Side-chain swaps in a minibinder against a bacterial HIT family protein

The target is a HIT family protein from bacteria.

Target sequence: MQRDQSCVFCQIVAGDTPCFKIFEDADNLGFLDIFPNTEGFSVIVPKEHHRSDFSLAPEATVTSLVKAARQLAAKIAAAYEDVDRCAVVMEGMMIDHLHAKVIPLHRTAGEEPSPDEKHTARGDEYFEAYPGYITTKIMSRMADQDHLAAVAGKINAAGD

Starting minibinder sequence: LGELVSVKRFVFKDPLDAVYMILYLLAAYVSAKNKDVDFEEVLDKVERIDEIGSFVLRAKNEKRGRAYVIEVEKKDGGIEVVYREYELEEN

Backbone model:
């Protein structure tokens, strides 16, 4: 299995760096983003190291990752009654290890869906509700670790 | 500082890998209430590592009884991140 010791995601996969894990299968690992712009914002990565441009990654690796992202998205939606679905984004401009971001769309489901239709994203804005668009811009401040642990626990319990 | 519990050492070529390593270590082991952890502040220090040579982050988690020292240093092979975890001394 190809690994890169100079890659932070490879270190997380190897277990040498902790993470808030919410998904794992034979080939993929999913964990919470620690600078989420919405609750449950997560990353899922192949355990094998590939550059982050998904158009250049092996087809089988991309297919496996997308199937895992689909399962994680369903698990997150099951954990949150206000989430109708998640967006999945393969951008890859920060960490050069193939990954998908899985982004819950809060307040899009339930008794009174109330998306927050904001017109502009500021670079440091947290979304309690889906604003009608997606940004992958991270927050400048790290999320509280007790909260991240609680979120991971909620998601891990879902879909059982 | 009390007894050394754990040591981990990593070397990164890309500054962003080093930044994320530091931040995942802090998120997992250090209470956010000890310090506001700012992505841009850590990134600034890492991007300036050639200029400043090294820096140290210190934190503690009183609930776990632990103290943490993260040393970051420019090396020939890249950016070295050394994490040390200690028991909180000393009552």
């Amino acid at each position: 299995m190809q690994r890169d010791q100079s890659c932070v995601f490879c270190q997380i996969v190897a277990g040498d760096t902790p993470c808030f894990k919410i998904f794992e299968d034979a080939d993929n690992l999913g964990f919470l983003d620690i600078f989420p712009n919405t609750e449950g914002f997560s990353v899922i990565v192949p355990k094998e190291h590939h550059r982050s441009d998904f158009s250049l990654a092996p087809e089988a690796t991309v297919t496996s990752l997308v199937k895992a992202a689909r399962q994680l998205a369903a698990k997150i939606a099951a954990a949150y009654e206000d989430v109708d679905r998640c967006a999945v984004v393969m951008e890859g401009m920060m960490i050069d290890h193939l990954h998908a971001k899985v982004i819950p769309l809060h307040r899009t489901a339930g008794e009174e869906p109330s998306p927050d239709e904001k017109h502009t994203a500021r670079g440091d804005e947290y979304f309690e509700a889906y604003p009608g668009y997606i940004t992958t811009k991270i927050m400048s401040r790290m999320a509280d670790q007790d909260h991240l642990a609680a979120v991971a626990g909620k998601i891990n319990a879902a879909g059982d | 500082l009390g007894e050394l519990v754990s040591v981990k050492r990593f070397v990164f070529k890309d500054p962003l890998d080093a930044v994320y390593m530091i931040l995942y270590l802090l998120a997992a082991y250090v209470s956010a209430k000890n310090k506001d952890v700012d992505f841009e502040e850590v990134l600034d220090k890492v991007e300036r590592i050639d200029e400043i040579g090294s820096f140290v982050l210190r934190a503690k988690n009183e609930k776990r009884g632990r103290a943490y020292v993260i040393e970051v240093e420019k090396k020939d092979g890249g950016i070295e991140v050394v994490y040390r975890e200690y028991e909180l001394e000393e009552n």

All structures and binding effects here come from computation, and none is a laboratory measurement.

Problem: How does the starting binder fare with Y24R and A28D, both in its first helix?

Solution: It ranks lower, and no reliable complex is predicted. In the parent sequence, Y24 lies against target I12, F31 and I34, while A28 meets target P18. Charged groups probably suit this nonpolar surface poorly, though the pair does not reveal which swap matters more.

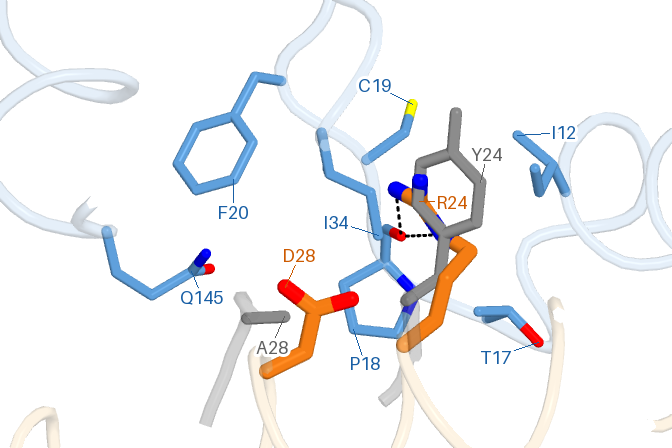
Y24R and A28D near target I12, P18 and I34, with old side chains gray, new ones orange and target residues blue. Dashes in these pictures mark polar contacts in a single prediction; the text counts only contacts that most of the models share.

Problem: What do V30M and S31A do in the loop after that helix?

Solution: The ranking hardly moves, so the parent sequence stays. V30's backbone hydrogen bond to target Q145 disappears, as does binder A32's contact with target D144. Position 31 only grazes Q145 as either serine or alanine. These edge contacts seem to count for little.

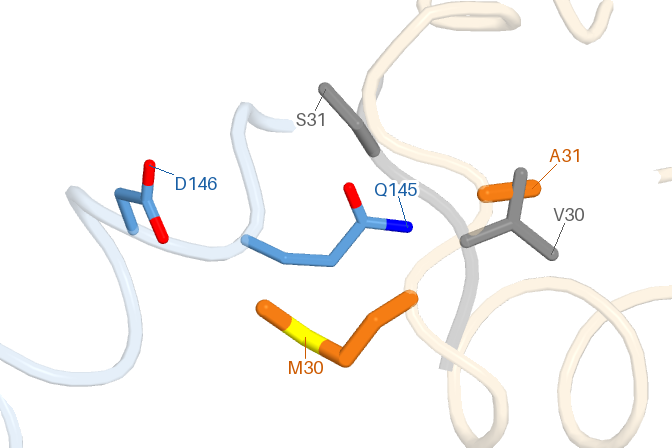
V30M and S31A beside target Q145 and D146.

Problem: Further along the loop, what comes of D38T?

Solution: The variant is superior by the score and becomes the parent sequence. D38 only brushes target S140, whereas T38 rests against it, and binder E40 gains a hydrogen bond to that serine. A neutral, branched side chain may fit here more closely, apparently outweighing the loss of V30's bond to target Q145 and V37's contact with target M142.

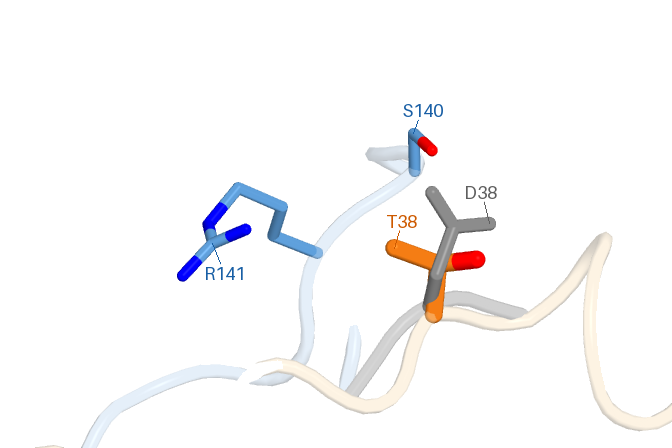
D38T next to target S140 and R141.

Problem: Y29F removes a hydroxyl at the end of the first helix. Does it matter?

Solution: It does: the design ranks lower, and Y29 stays. Both rings lie against target P18, so the contacts leave the drop unexplained.

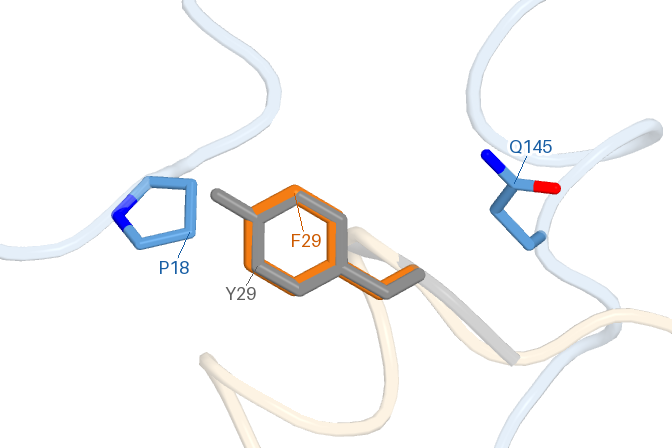
Y29F with target P18 and Q145.

Problem: How does loop swap K13M fare together with helix swap Y24I?

Solution: This pair is far inferior by the score and yields no dependable binding arrangement. K13 only skims target S6, while Y24 spans target I12, F31 and I34, making Y24I the likelier cause. Isoleucine is hydrophobic but may lack the ring's reach and breadth.

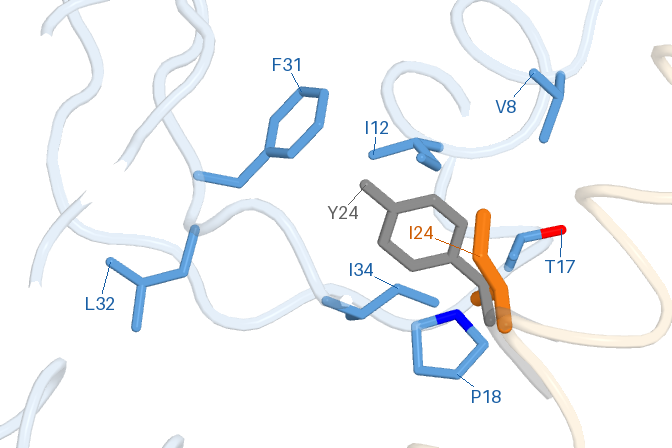
Y24I among target I12, F31 and I34.

Problem: What follows from L16K and L25A, both in the first helix?

Solution: The design ranks higher, and both swaps enter the parent sequence. K16 keeps leucine's contact with target M94, plausibly through the hydrocarbon part of its side chain, while A25 draws back from target P18. Binder Y24 gains a contact with target C19 and a hydrogen bond to the backbone of target L32, although M21 leaves target V8 and Q11. The helix may be settling differently, but neither swap can claim the gain alone.

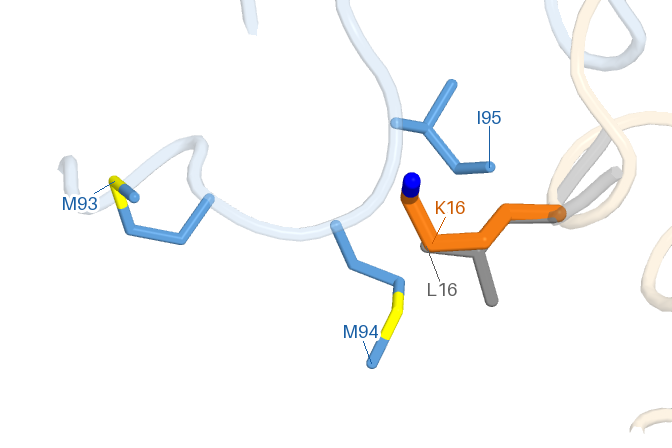
L16K beside target M93, M94 and I95.

Problem: What happens when A28W puts a large ring in this helix?

Solution: The result is inferior by the score, so alanine remains. W28 retains A28's contact with target P18 and its backbone hydrogen bond to target Q145, and also reaches target C19 and F20. The added contacts do not explain the drop; perhaps the bulk strains a close fit.

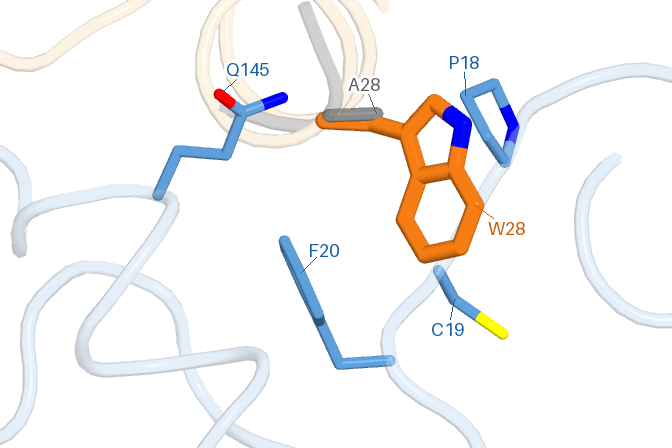
A28W near target P18, C19, F20 and Q145.

Problem: Where does the design stand with L23D in the helix and V30A in the loop?

Solution: It ranks far lower, with no trustworthy placement on the target. L23 rests on target F35, whereas V30 hardly reaches target Q145. The main suspect is therefore L23D, which brings a short, charged side chain to an aromatic surface.

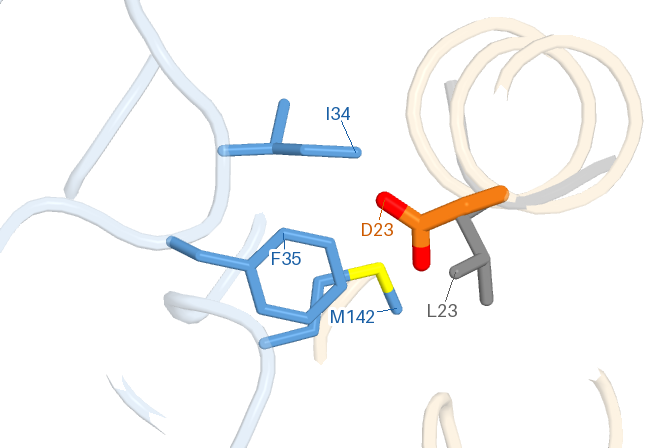
L23D, overlaid on the earlier design's pose, with target I34, F35 and M142.

Problem: What is the effect of pairing L23M with the loop swap K35V?

Solution: By the score this design is superior, and it takes over as the parent sequence. M23 keeps the contact with target F35 and adds target M142. Binder position 35 trades a backbone hydrogen bond to target R141 for a nonpolar contact with M142. Binder A32 also reaches M142, and T38 meets R141. Fuller cover of the target's methionine may explain the gain, which belongs to the two swaps jointly.

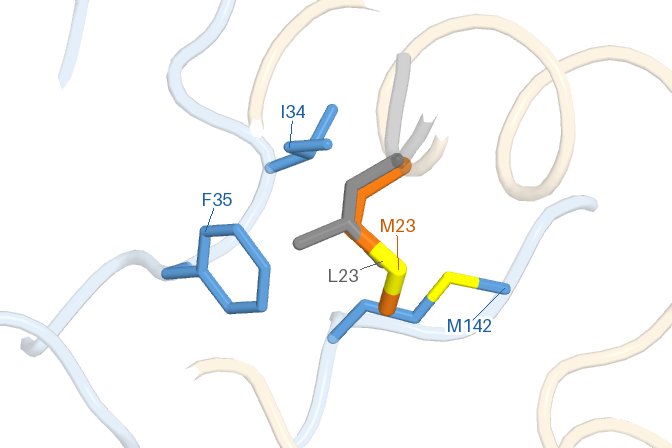
L23M with target I34, F35 and M142.

Problem: D17N removes a charge near the start of the first helix. How does it compare?

Solution: It ranks about level with the parent sequence, which is retained. Like aspartate, asparagine hydrogen-bonds to the backbone of target V8, though it loses the snug contact with that residue. The bond evidently needs no negative charge.

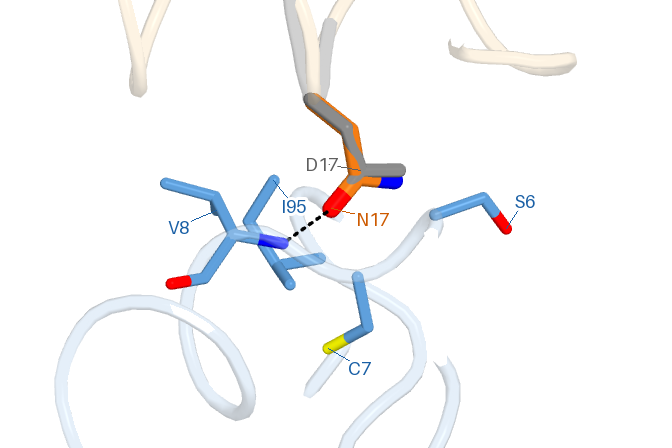
D17N near target S6, C7 and V8.

Problem: What does M23K do in the middle of the helix?

Solution: The variant ranks far lower and is dropped; the prediction cannot place it with confidence. M23 lies between target F35 and M142. Lysine is similarly long and flexible, so the likely trouble is burying its charged tip there. This single swap also supports the earlier suspicion of L23D.

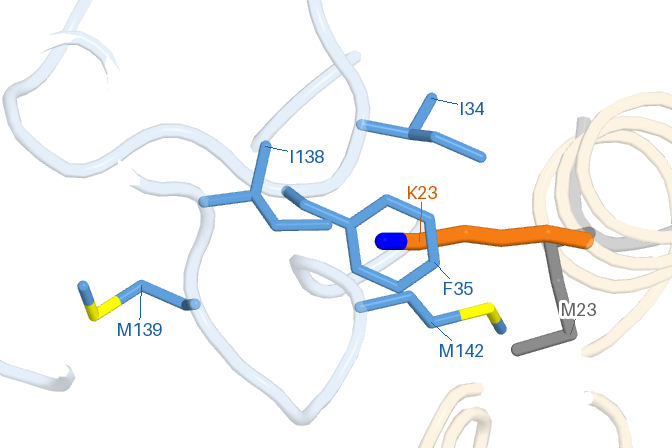
M23K, overlaid on the earlier design's pose, with target F35, I138 and M142.

Problem: How does the binder respond when K16A shortens a helix side chain?

Solution: It is inferior by the score, and K16 stays. Alanine still touches target M94, but binder A25 loses the contact with target P18 that it has in the current parent sequence, and A32 loses a backbone hydrogen bond to target D144. Binder F12 shifts from target Q11 to V8. Lysine's length or charge may help seat the binder.

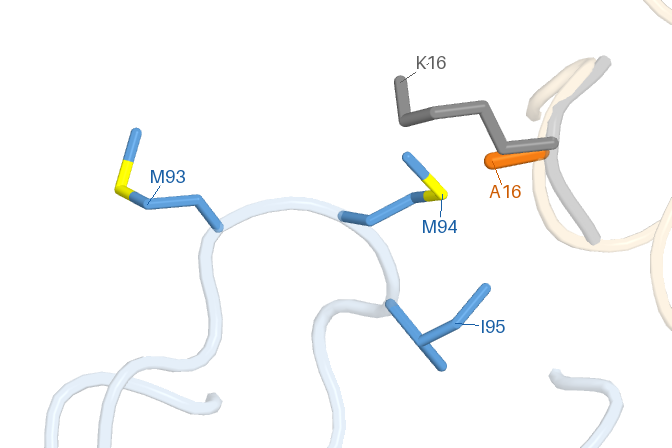
K16A beside target M93, M94 and I95.

Problem: What about K16E in the helix combined with A32E in the loop?

Solution: The combination ranks far lower. E16 still meets target M94. E32 keeps alanine's contact and backbone bond with target D144, but loses target M142 and brings a negative charge close to that of D144. Repulsion is a plausible cause, and a salt bridge gained between binder D36 and target R141 does not rescue the design. The charge reversal at 16 may contribute too.

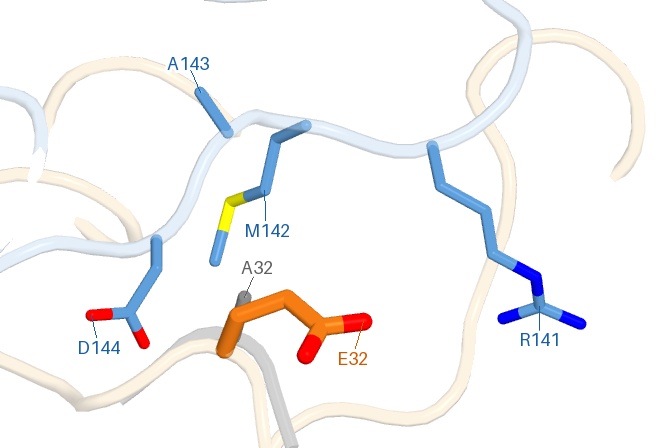
A32E near target R141, M142 and D144.

Problem: How does F10L, in the first strand, fare alongside D17N?

Solution: The design is far inferior by the score. F10 touches target Q11 and D16, while leucine reaches only Q11. N17 keeps the hydrogen bond to target V8's backbone and rests against target C7. Binder A25 loses target P18, and A32 loses its bond to target D144. Because D17N alone makes little difference, the missing ring is the likelier cause, though the swaps could interact.

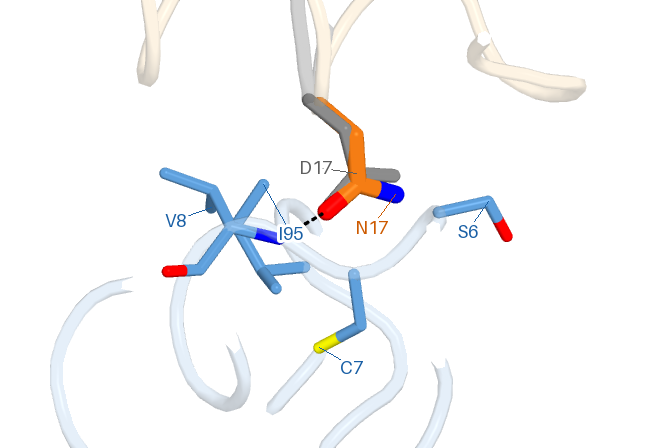
D17N with target S6, C7 and V8.

Problem: What does the helix swap Y24N do on its own?

Solution: It ranks lower, leaving the parent sequence in place. Y24 touches target I12, C19, F31 and I34 and hydrogen-bonds to the backbone of target L32. Asparagine keeps only I34 and bonds to the backbone of target P18 instead. That new bond seems a poor substitute for a ring that fills the site.

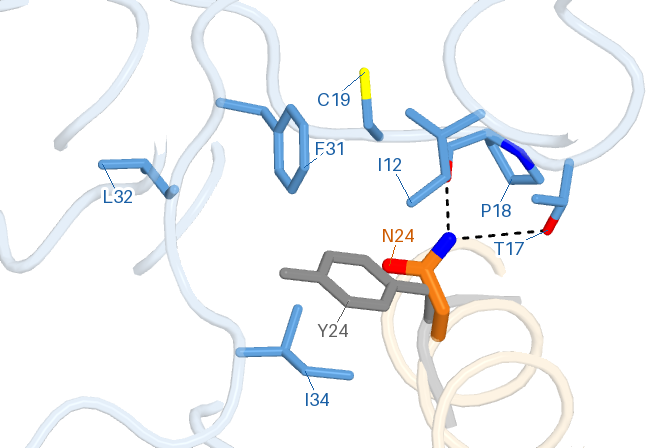
Y24N among target I12, P18, F31, L32 and I34.

Problem: What results from K8L in the first strand together with M23E?

Solution: The variant is far inferior by the score, and no convincing complex emerges. Leucine cannot make K8's side-chain hydrogen bond to the backbone of target D16, and glutamate puts a charge where M23 meets target F35 and M142. The other charged swaps at 23 suggest that M23E could suffice, but K8L's share is unknown.

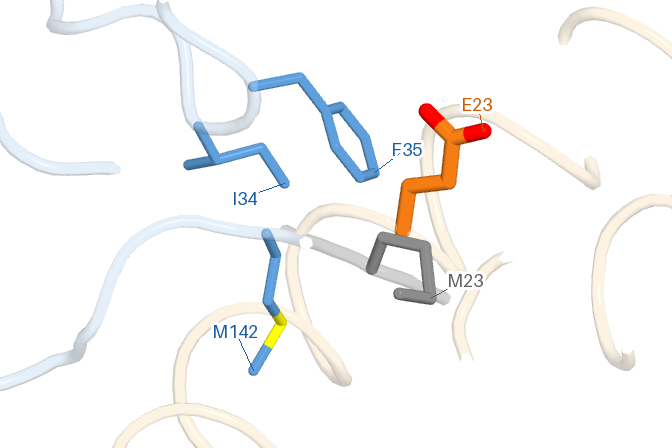
M23E, overlaid on the earlier design's pose, with target I34, F35 and M142.

The best design is the parent sequence from round nine, carrying L16K, L23M, L25A, K35V and D38T. It ranks far higher than the start, and its interface is predicted with confidence.

Final sequence: LGELVSVKRFVFKDPKDAVYMIMYALAAYVSAKNVDVTFEEVLDKVERIDEIGSFVLRAKNEKRGRAYVIEVEKKDGGIEVVYREYELEEN

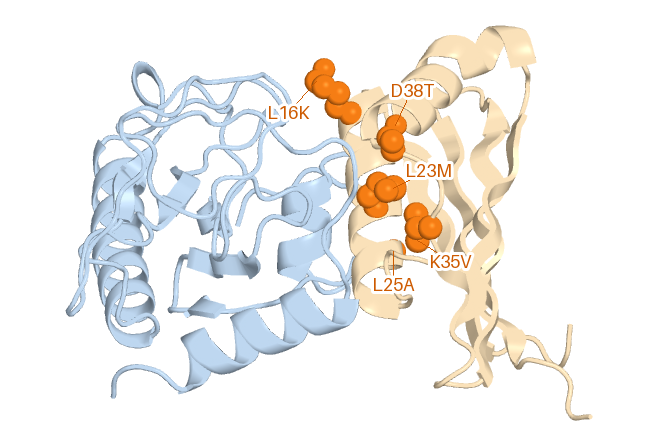
The final complex, with the target pale blue, the binder pale orange and side chains that differ from the start as orange spheres.

The predictions favor a binder whose helix covers the target's nonpolar surface. Position 23 wants a hydrophobic side chain, such as methionine, against target F35 and M142. Position 24 wants tyrosine, with its ring against target I12, C19, F31 and I34 and its hydroxyl toward the backbone of L32. Near target P18, alanine is preferred at 28 and tyrosine at 29. Binder Y20 and F39, never swapped, add aromatic contacts with target F35 and M94.

Around this core, the predictions favor lysine over alanine at 16 beside target M94, threonine at 38 beside target S140, and probably phenylalanine at 10. Position 17 accepts aspartate or asparagine for its bond to target V8. The best design also has nonpolar A32 and V35 against target M142, while positions 30 and 31 appear tolerant. For predicted binding, avoid charge at 23, loss of the ring at 24, tryptophan at 28 and, less certainly, an acidic residue at 32 next to target D144.